Researcher: A tyrosine sits among the charged side chains on a helical face of our target, a bacterial endonuclease, and the binder is a nanobody directed at that face.

The target sequence is MEFSRDDLNEAKRQIDSTLHKLRETIKTFESKENQGRYKSQITLARRRVKAFEIANYLIENELKS

The starting nanobody is QVQLQESGGGLVQAGGSLRLSCAASGNTLEDKVVGWYRQAPGKEREFVAGILYGYPNYADSVKGRFTISRDNAKNTVYLQMNSLKPEDTAVYYCAARRTTESEDYWGQGTQVTVSS

Folding the sequences together gives this model.
Amino acid sequence: MEFSRDDLNEAKRQIDSTLHKLRETIKTFESKENQGRYKSQITLARRRVKAFEIANYLIENELKS
Amino acid sequence: QVQLQESGGGLVQAGGSLRLSCAASGNTLEDKVVGWYRQAPGKEREFVAGILYGYPNYADSVKGRFTISRDNAKNTVYLQMNSLKPEDTAVYYCAARRTTESEDYWGQGTQVTVSS
């Protein structure tokens, strides 16, 4: 099955937007981190960042082919 | 900001092997998309191989012959080039970026020349 280039570009755009928000959320929690209060939220957000980075990489690779 | 320096280029006979290195300073490559590109005289720069974390991707023309790898302790990405052909002759460039960034940070390039 082949994905349309328009759908792949839209998916990447949506993932890019989500990554930006997640990275800003991590920055905000880290600036407030003084007793590990936000440790679990930071850990979850970092796992999500990595997952979405991988997804974007796969989409980029598909757009190259 | 990240600064990239390629090394390992040179002259090699067809069928031979070379290993290119892309060493980074100023920031880690660990969470970056790192790619190798090449440009032969009179041609546009073309993608060769890329890696994000432990996930490689290759141009069809080099699959099975080239292997990209990463050593995070040395902040370095490698391109092992086997079964080299004269058409692999080019200047090879290393580039890095996040997946959400439009601009790559580029190295200076290293010449690979494959003689027949």
């Amino acid at each position: 099955m082949e994905f349309s280039r328009d759908d792949l570009n839209e998916a990447k755009r949506q993932i890019d937007s989500t990554l930006h928000k997640l990275r800003e959320t991590i920055k905000t929690f880290e600036s407030k981190e003084n007793q590990g209060r936000y440790k679990s939220q930071i850990t979850l957000a970092r796992r999500r960042v990595k997952a979405f980075e991988i997804a974007n990489y796969l989409i980029e690779n598909e757009l190259k082919s | 900001q990240v600064q990239l320096q390629e090394s390992g280029g040179g002259l090699v006979q067809a069928g031979g092997s070379l290993r290119l290195s892309c060493a980074a300073s100023g920031n880690t490559l660990e969470d970056k998309v790192v790619g190798w590109y090449r440009q032969a005289p009179g041609k546009e720069r073309e993608f060769v191989a890329g890696i994000l974390y432990g996930y490689p991707n290759y141009a069809d023309s080099v699959k099975g012959r080239f292997t990209i790898s990463r050593d995070n302790a040395k902040n370095t990405v490698y391109l092992q080039m086997n079964s080299l052909k004269p058409e692999d002759t080019a200047v090879y460039y290393c580039a890095a970026r996040r997946t959400t960034e439009s601009e790559d940070y580029w190295g200076q390039g290293t010449q690979v020349t494959v003689s027949s």

How do they meet?

Modeller: Every structure and outcome here is computed, and no binding has been measured. Numbering runs sequentially along each chain rather than by an antibody scheme. The tyrosine is the target's Tyr57, which lies against the binder's CDR1 and CDR2, while CDR3 reaches target residues including Lys12, Arg23 and Glu60. Each trial is compared with the parent, the best design so far.

Researcher: What does Y53D do in CDR2?

Modeller: It is expected to reduce affinity sharply. The binder's Tyr53 rests against the target's Lys50 and Ile54 and hydrogen-bonds to its Glu53. With aspartate, no reliable pose emerges. Losing the ring and putting a negative charge near a glutamate could both contribute.

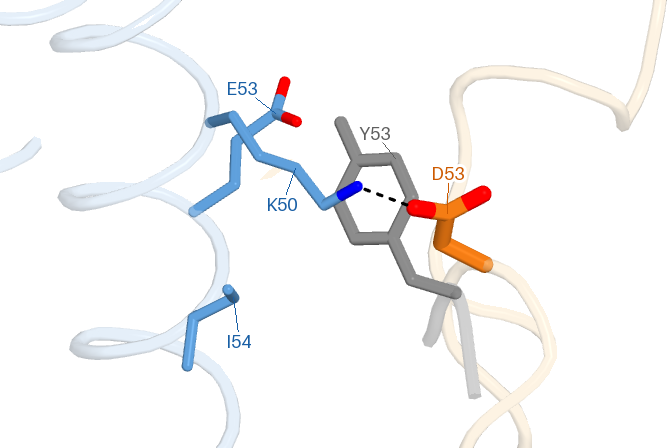
Y53D is shown with target Lys50, Glu53 and Ile54, with the old side chain gray, the new one orange and target residues blue. Only one of the repeated predictions is pictured each time, with dashes for its possible hydrogen bonds; a bond that most other predictions lack is treated as absent in the text.

Researcher: And V33F, in CDR1?

Modeller: Computed binding goes down. The binder's Val33 touches target Tyr57, and with phenylalanine the complex cannot be placed with confidence. The larger ring may not fit there.

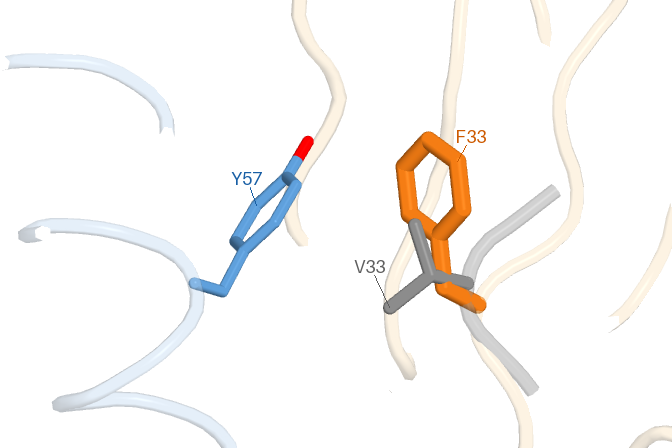
V33F is shown beside target Tyr57.

Researcher: How does Y53E fare?

Modeller: It scores below the parent, and its pose is uncertain. Glutamate reaches further than aspartate, but it likewise offers a charge where the ring covered target Lys50 and Ile54. Neither acid seems to replace that packing.

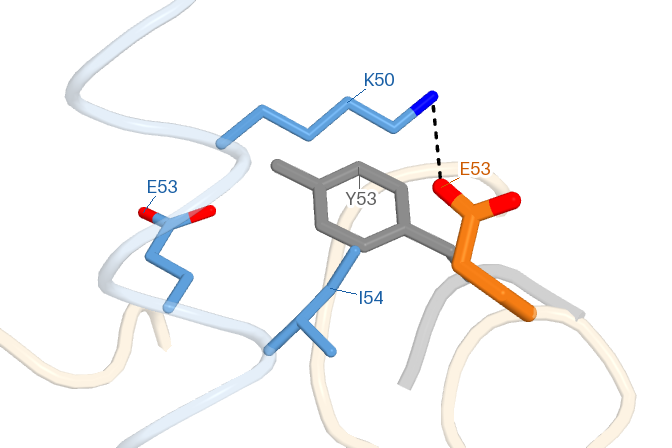
Y53E is shown with target Lys50, Glu53 and Ile54.

Researcher: What about R97S, in CDR3?

Modeller: That is inferior by the score. The binder's Arg97 forms a salt bridge with target Glu60, which a short, neutral serine cannot do. No dependable pose remains, suggesting that the charge pair helps position the loop.

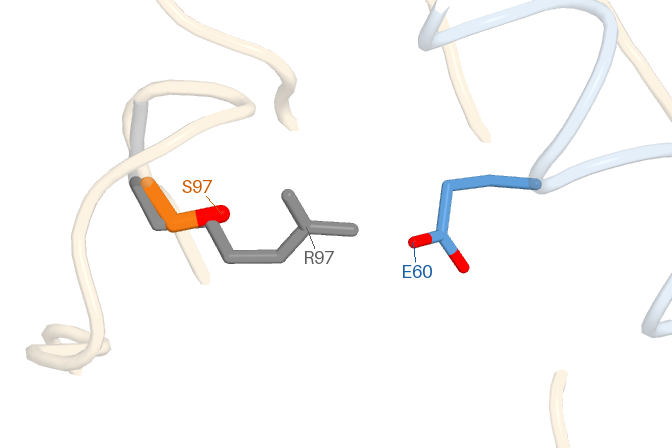
R97S is shown with target Glu60.

Researcher: What comes of L52I, in CDR2?

Modeller: It is expected to enhance affinity, and becomes the parent. Isoleucine lies against target Glu53 and Tyr57 just as leucine does, but its neighbours shift. The binder's Asn57 now packs against target Tyr57 instead of Asn61, and the binder's Gly50 loses its backbone hydrogen bond to that tyrosine. The exchange does not clearly explain the gain.

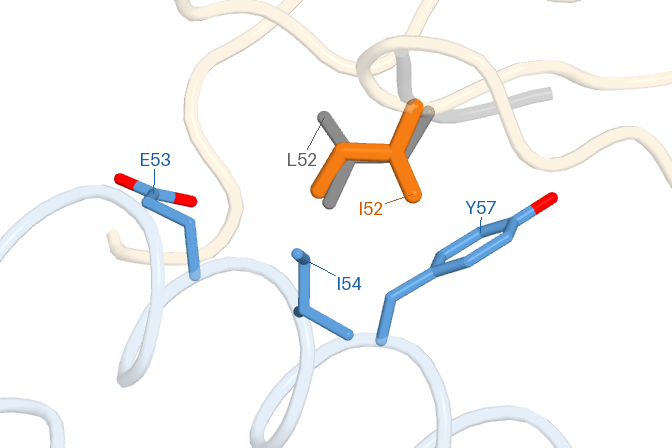
L52I is shown with target Glu53, Ile54 and Tyr57.

Researcher: And N57T, further along that loop?

Modeller: Computed binding goes down. Asparagine and threonine both hydrogen-bond to target Tyr57 and rest against it, so the contacts leave the drop unexplained.

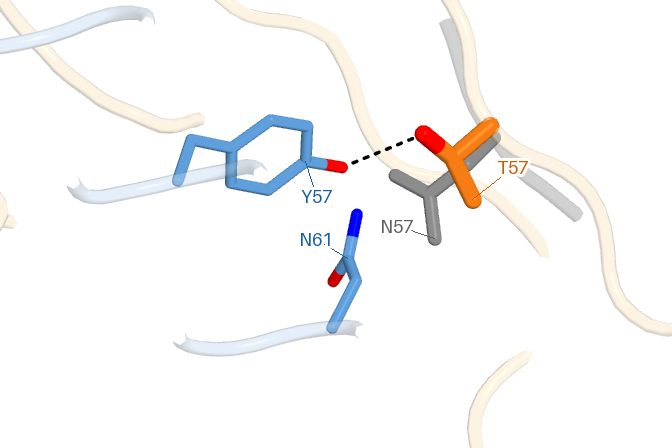
N57T is shown with target Tyr57 and Asn61.

Researcher: What happens with D104P, late in CDR3?

Modeller: It scores above the parent and is carried forward. Neither the aspartate nor the proline makes lasting contact with the target. Proline restricts the backbone and removes a charge, so an indirect effect on the loop is possible, though the contacts cannot show it.

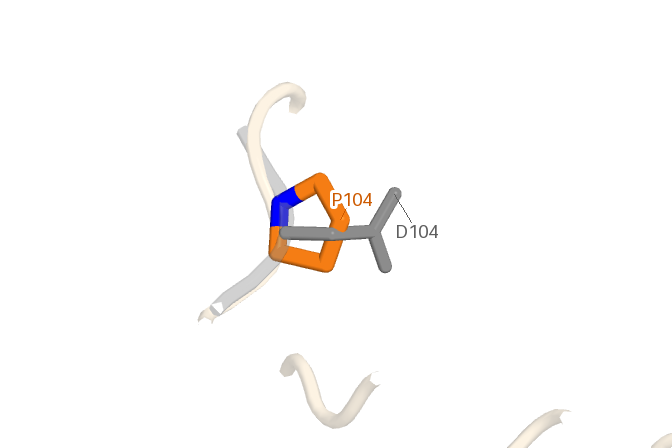
D104P is shown with no target residue close enough to be drawn.

Researcher: How about G50T and I52L together, in CDR2?

Modeller: The pair is superior by the score, giving a new parent that retains Pro104. The binder's Gly50 only grazes target Tyr57, whereas Thr50 packs against it and hydrogen-bonds through both side chain and backbone. The restored Leu52 adds target Ile54 to its contacts with Glu53 and Tyr57. The binder's Tyr55 gains a backbone hydrogen bond to target Tyr57, and its Asn57 moves from that tyrosine back to target Asn61. A small polar side chain plausibly suits a ring bearing a hydroxyl, but this trial cannot divide the credit between the mutations.

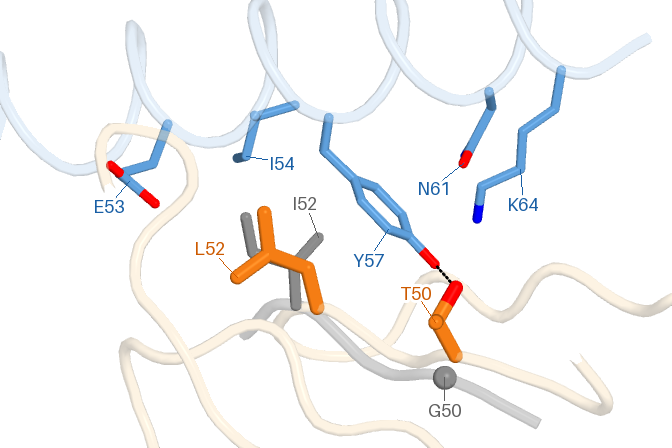
G50T and I52L are shown with target Glu53, Ile54, Tyr57, Asn61 and Lys64.

Researcher: What does T99I do in CDR3?

Modeller: Computed binding is essentially unchanged, so Thr99 stays. It hydrogen-bonds to target Glu53 and Asn56, and its backbone bonds to Lys12 and Glu53. Isoleucine keeps only the Lys12 bond, but still packs against target Glu53, Asn56 and Tyr57 and adds Glu60. The binder's Tyr53 also picks up target Glu53, so new contacts may offset the lost ones.

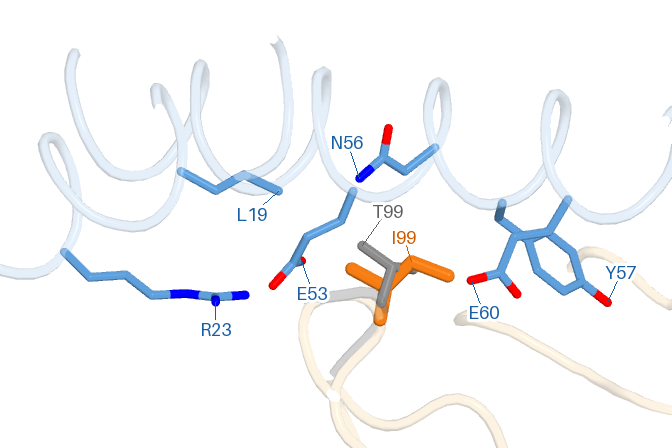
T99I is shown with target residues including Glu53, Asn56, Tyr57 and Glu60.

Researcher: And Y55N in CDR2, combined with R98H in CDR3?

Modeller: Together they are expected to reduce affinity. Asn55 preserves the backbone hydrogen bond to target Tyr57. His98 still lies against target Arg23, without the close positive charge of Arg98. That looks harmless, so the contacts do not account for the loss, and neither mutation can be singled out.

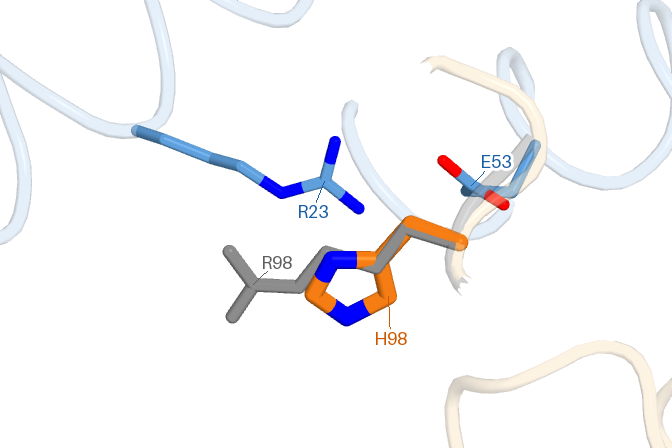
R98H is shown with target Arg23 and Glu53.

Researcher: What about R98L alone?

Modeller: It scores level with the parent and is not kept. Leucine maintains the packing on target Arg23 without the like charge, while the binder's Leu52 loses touch with target Ile54. Removing the apparent repulsion brings no net benefit.

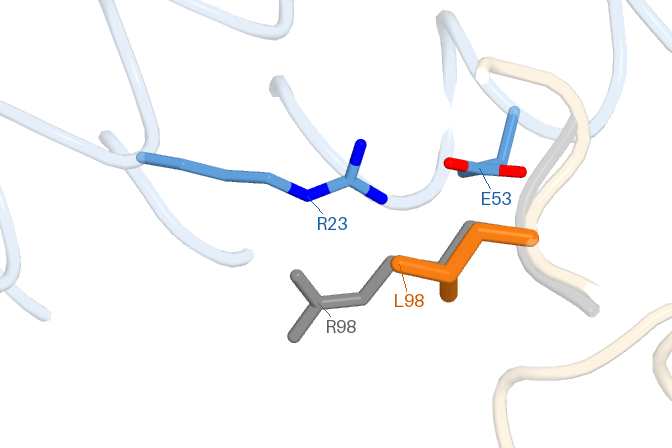
R98L is shown with target Arg23 and Glu53.

Researcher: How does I51M in CDR2 do alongside R98H?

Modeller: Computed binding goes down steeply. Met51 gains a backbone hydrogen bond to target Tyr57, which Ile51 only brushes, but His98 has no stable contact. The binder's Thr99 gains a hydrogen bond to target Arg23 while losing its backbone bonds to Lys12 and Glu53. CDR3 appears to shift, though either mutation could be responsible.

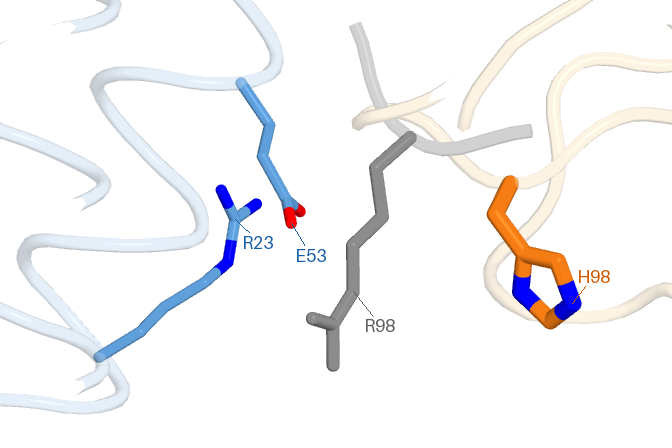
R98H is shown beside target Arg23 and Glu53.

Researcher: And P56M in CDR2, paired with R98Y?

Modeller: They score about the same as the parent, which stays. Methionine, like proline, hardly reaches target Tyr57. Tyr98 lies against target Arg23 and also Glu53, and the binder's Asn57 adds a backbone hydrogen bond to target Tyr57. The extra contacts yield no predicted advantage.

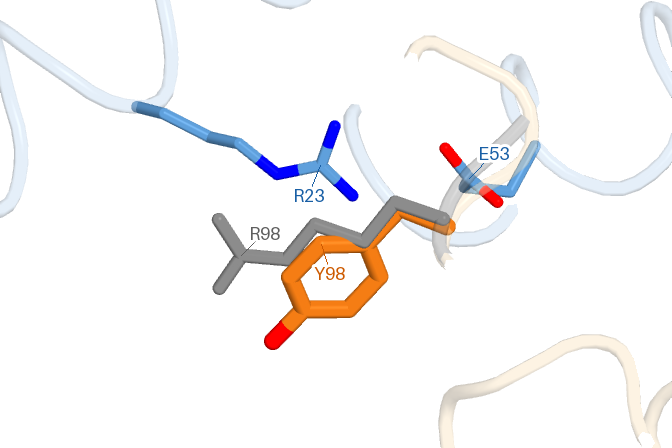
R98Y is shown with target Arg23 and Glu53.

Researcher: What does R98W do?

Modeller: It is far inferior by the score. Tryptophan scarcely meets target Arg23, and the binder's Thr99 loses its hydrogen bonds to target Glu53, which the binder's Tyr53 now engages. Since leucine is tolerated, as is tyrosine in its pair, the lost charge is an unlikely cause. The bulky double ring may unsettle the loop.

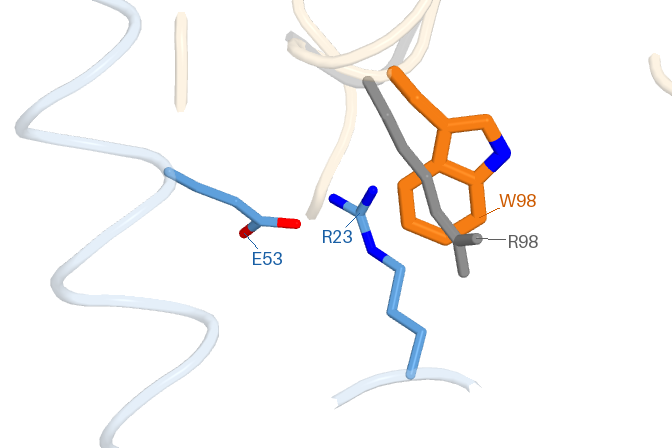
R98W is shown with target Arg23 and Glu53.

Researcher: What about I51V?

Modeller: Computed binding holds steady, and Ile51 is retained. Both residues make only glancing contact with target Tyr57, so trimming the side chain probably removes little from the interface.

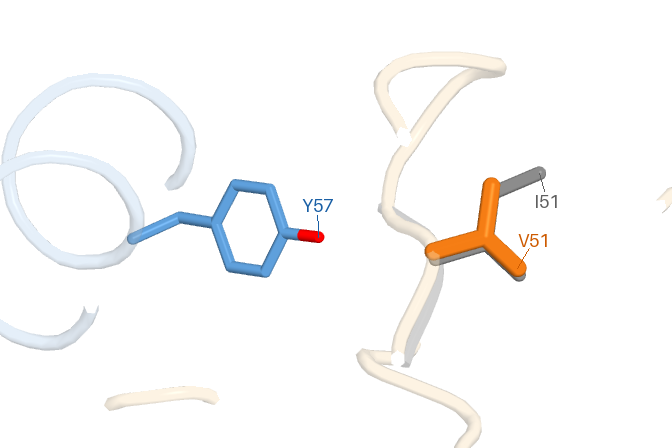
I51V is shown with target Tyr57.

Researcher: And L52A?

Modeller: It scores far below the parent. The binder's Leu52 spans target Glu53, Ile54 and Tyr57, while alanine reaches only the tyrosine. With both leucine and isoleucine workable here, the position seems to need a sizeable hydrophobic side chain.

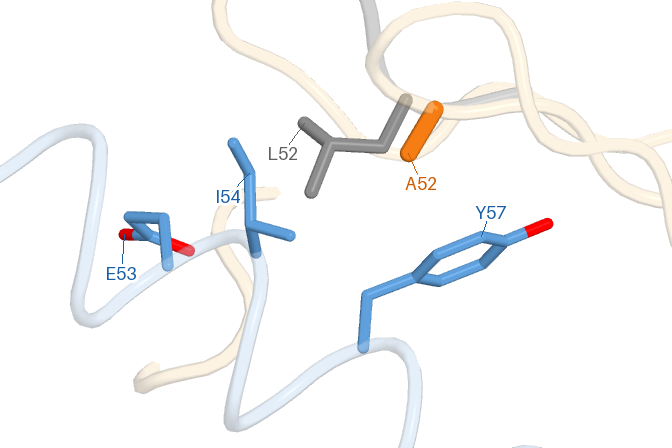
L52A is shown with target Glu53, Ile54 and Tyr57.

Researcher: How does T100I fare in CDR3?

Modeller: It is expected to reduce affinity greatly. The binder's Thr100 sits against target Asp16 and Leu19 and hydrogen-bonds to Arg23. Isoleucine touches the same residues but has no hydroxyl for that bond, and neighbouring Thr99 loses its backbone bonds to target Lys12 and Glu53. A small polar residue probably seats the loop better among these charges.

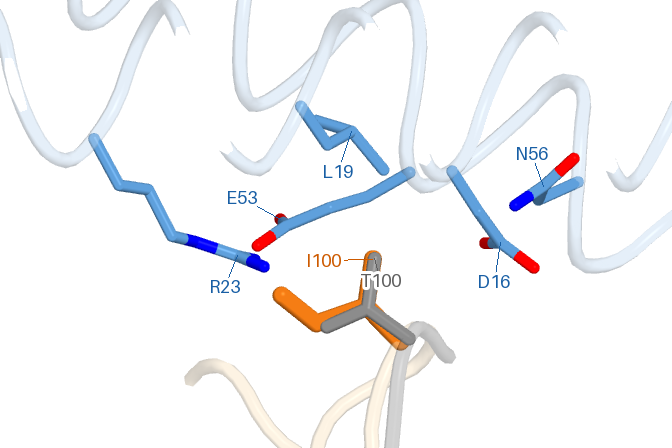
T100I is shown with target residues including Asp16, Leu19 and Arg23.

Researcher: What comes of N57D?

Modeller: It roughly ties with the parent by the score and is not adopted. Aspartate stays against target Asn61 but trades asparagine's hydrogen bond to it for a salt bridge with target Lys64. The exchange appears to be even.

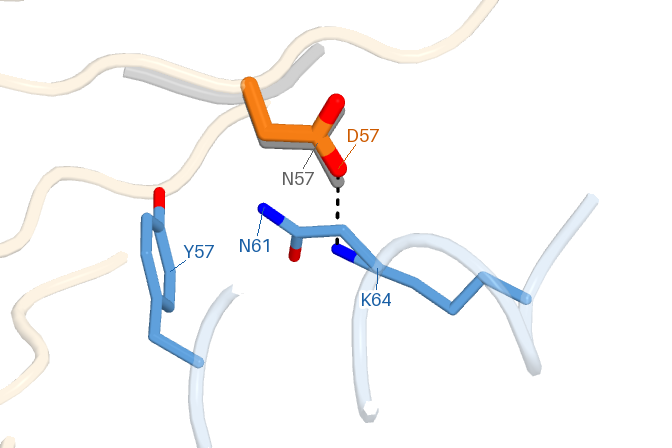
N57D is shown with target Tyr57, Asn61 and Lys64.

Researcher: Which design is best overall?

Modeller: The one carrying G50T and D104P, with position 52 back at its original leucine. It scores far above the start, and its predicted interface is moderately confident.

Its sequence is QVQLQESGGGLVQAGGSLRLSCAASGNTLEDKVVGWYRQAPGKEREFVATILYGYPNYADSVKGRFTISRDNAKNTVYLQMNSLKPEDTAVYYCAARRTTESEPYWGQGTQVTVSS

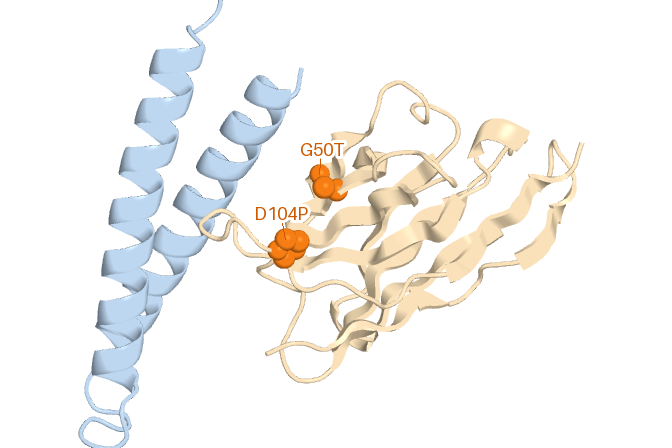
The final complex is shown with the target pale blue, the binder pale orange and the side chains that differ from the start as orange spheres.

Researcher: What does this target want from a binder?

Modeller: The predictions favor a close fit around the target's Tyr57, Glu53 and Ile54. On the binder, that means a compact Val33, a small polar Thr50 and a substantial hydrophobic residue at 52, with Tyr53 covering target Lys50 and Ile54. In CDR3 they favor Arg97 opposite target Glu60, the hydroxyl of Thr100 near target Arg23, and proline at 104, away from the interface.

Binder positions 51, 57, 98 and 99 accept certain substitutions without predicted gain. The changes to avoid are acids at 53, phenylalanine at 33, alanine at 52, threonine at 57, serine at 97, tryptophan at 98 and isoleucine at 100. Histidine at 98 is also suspect, although it appears only alongside other mutations.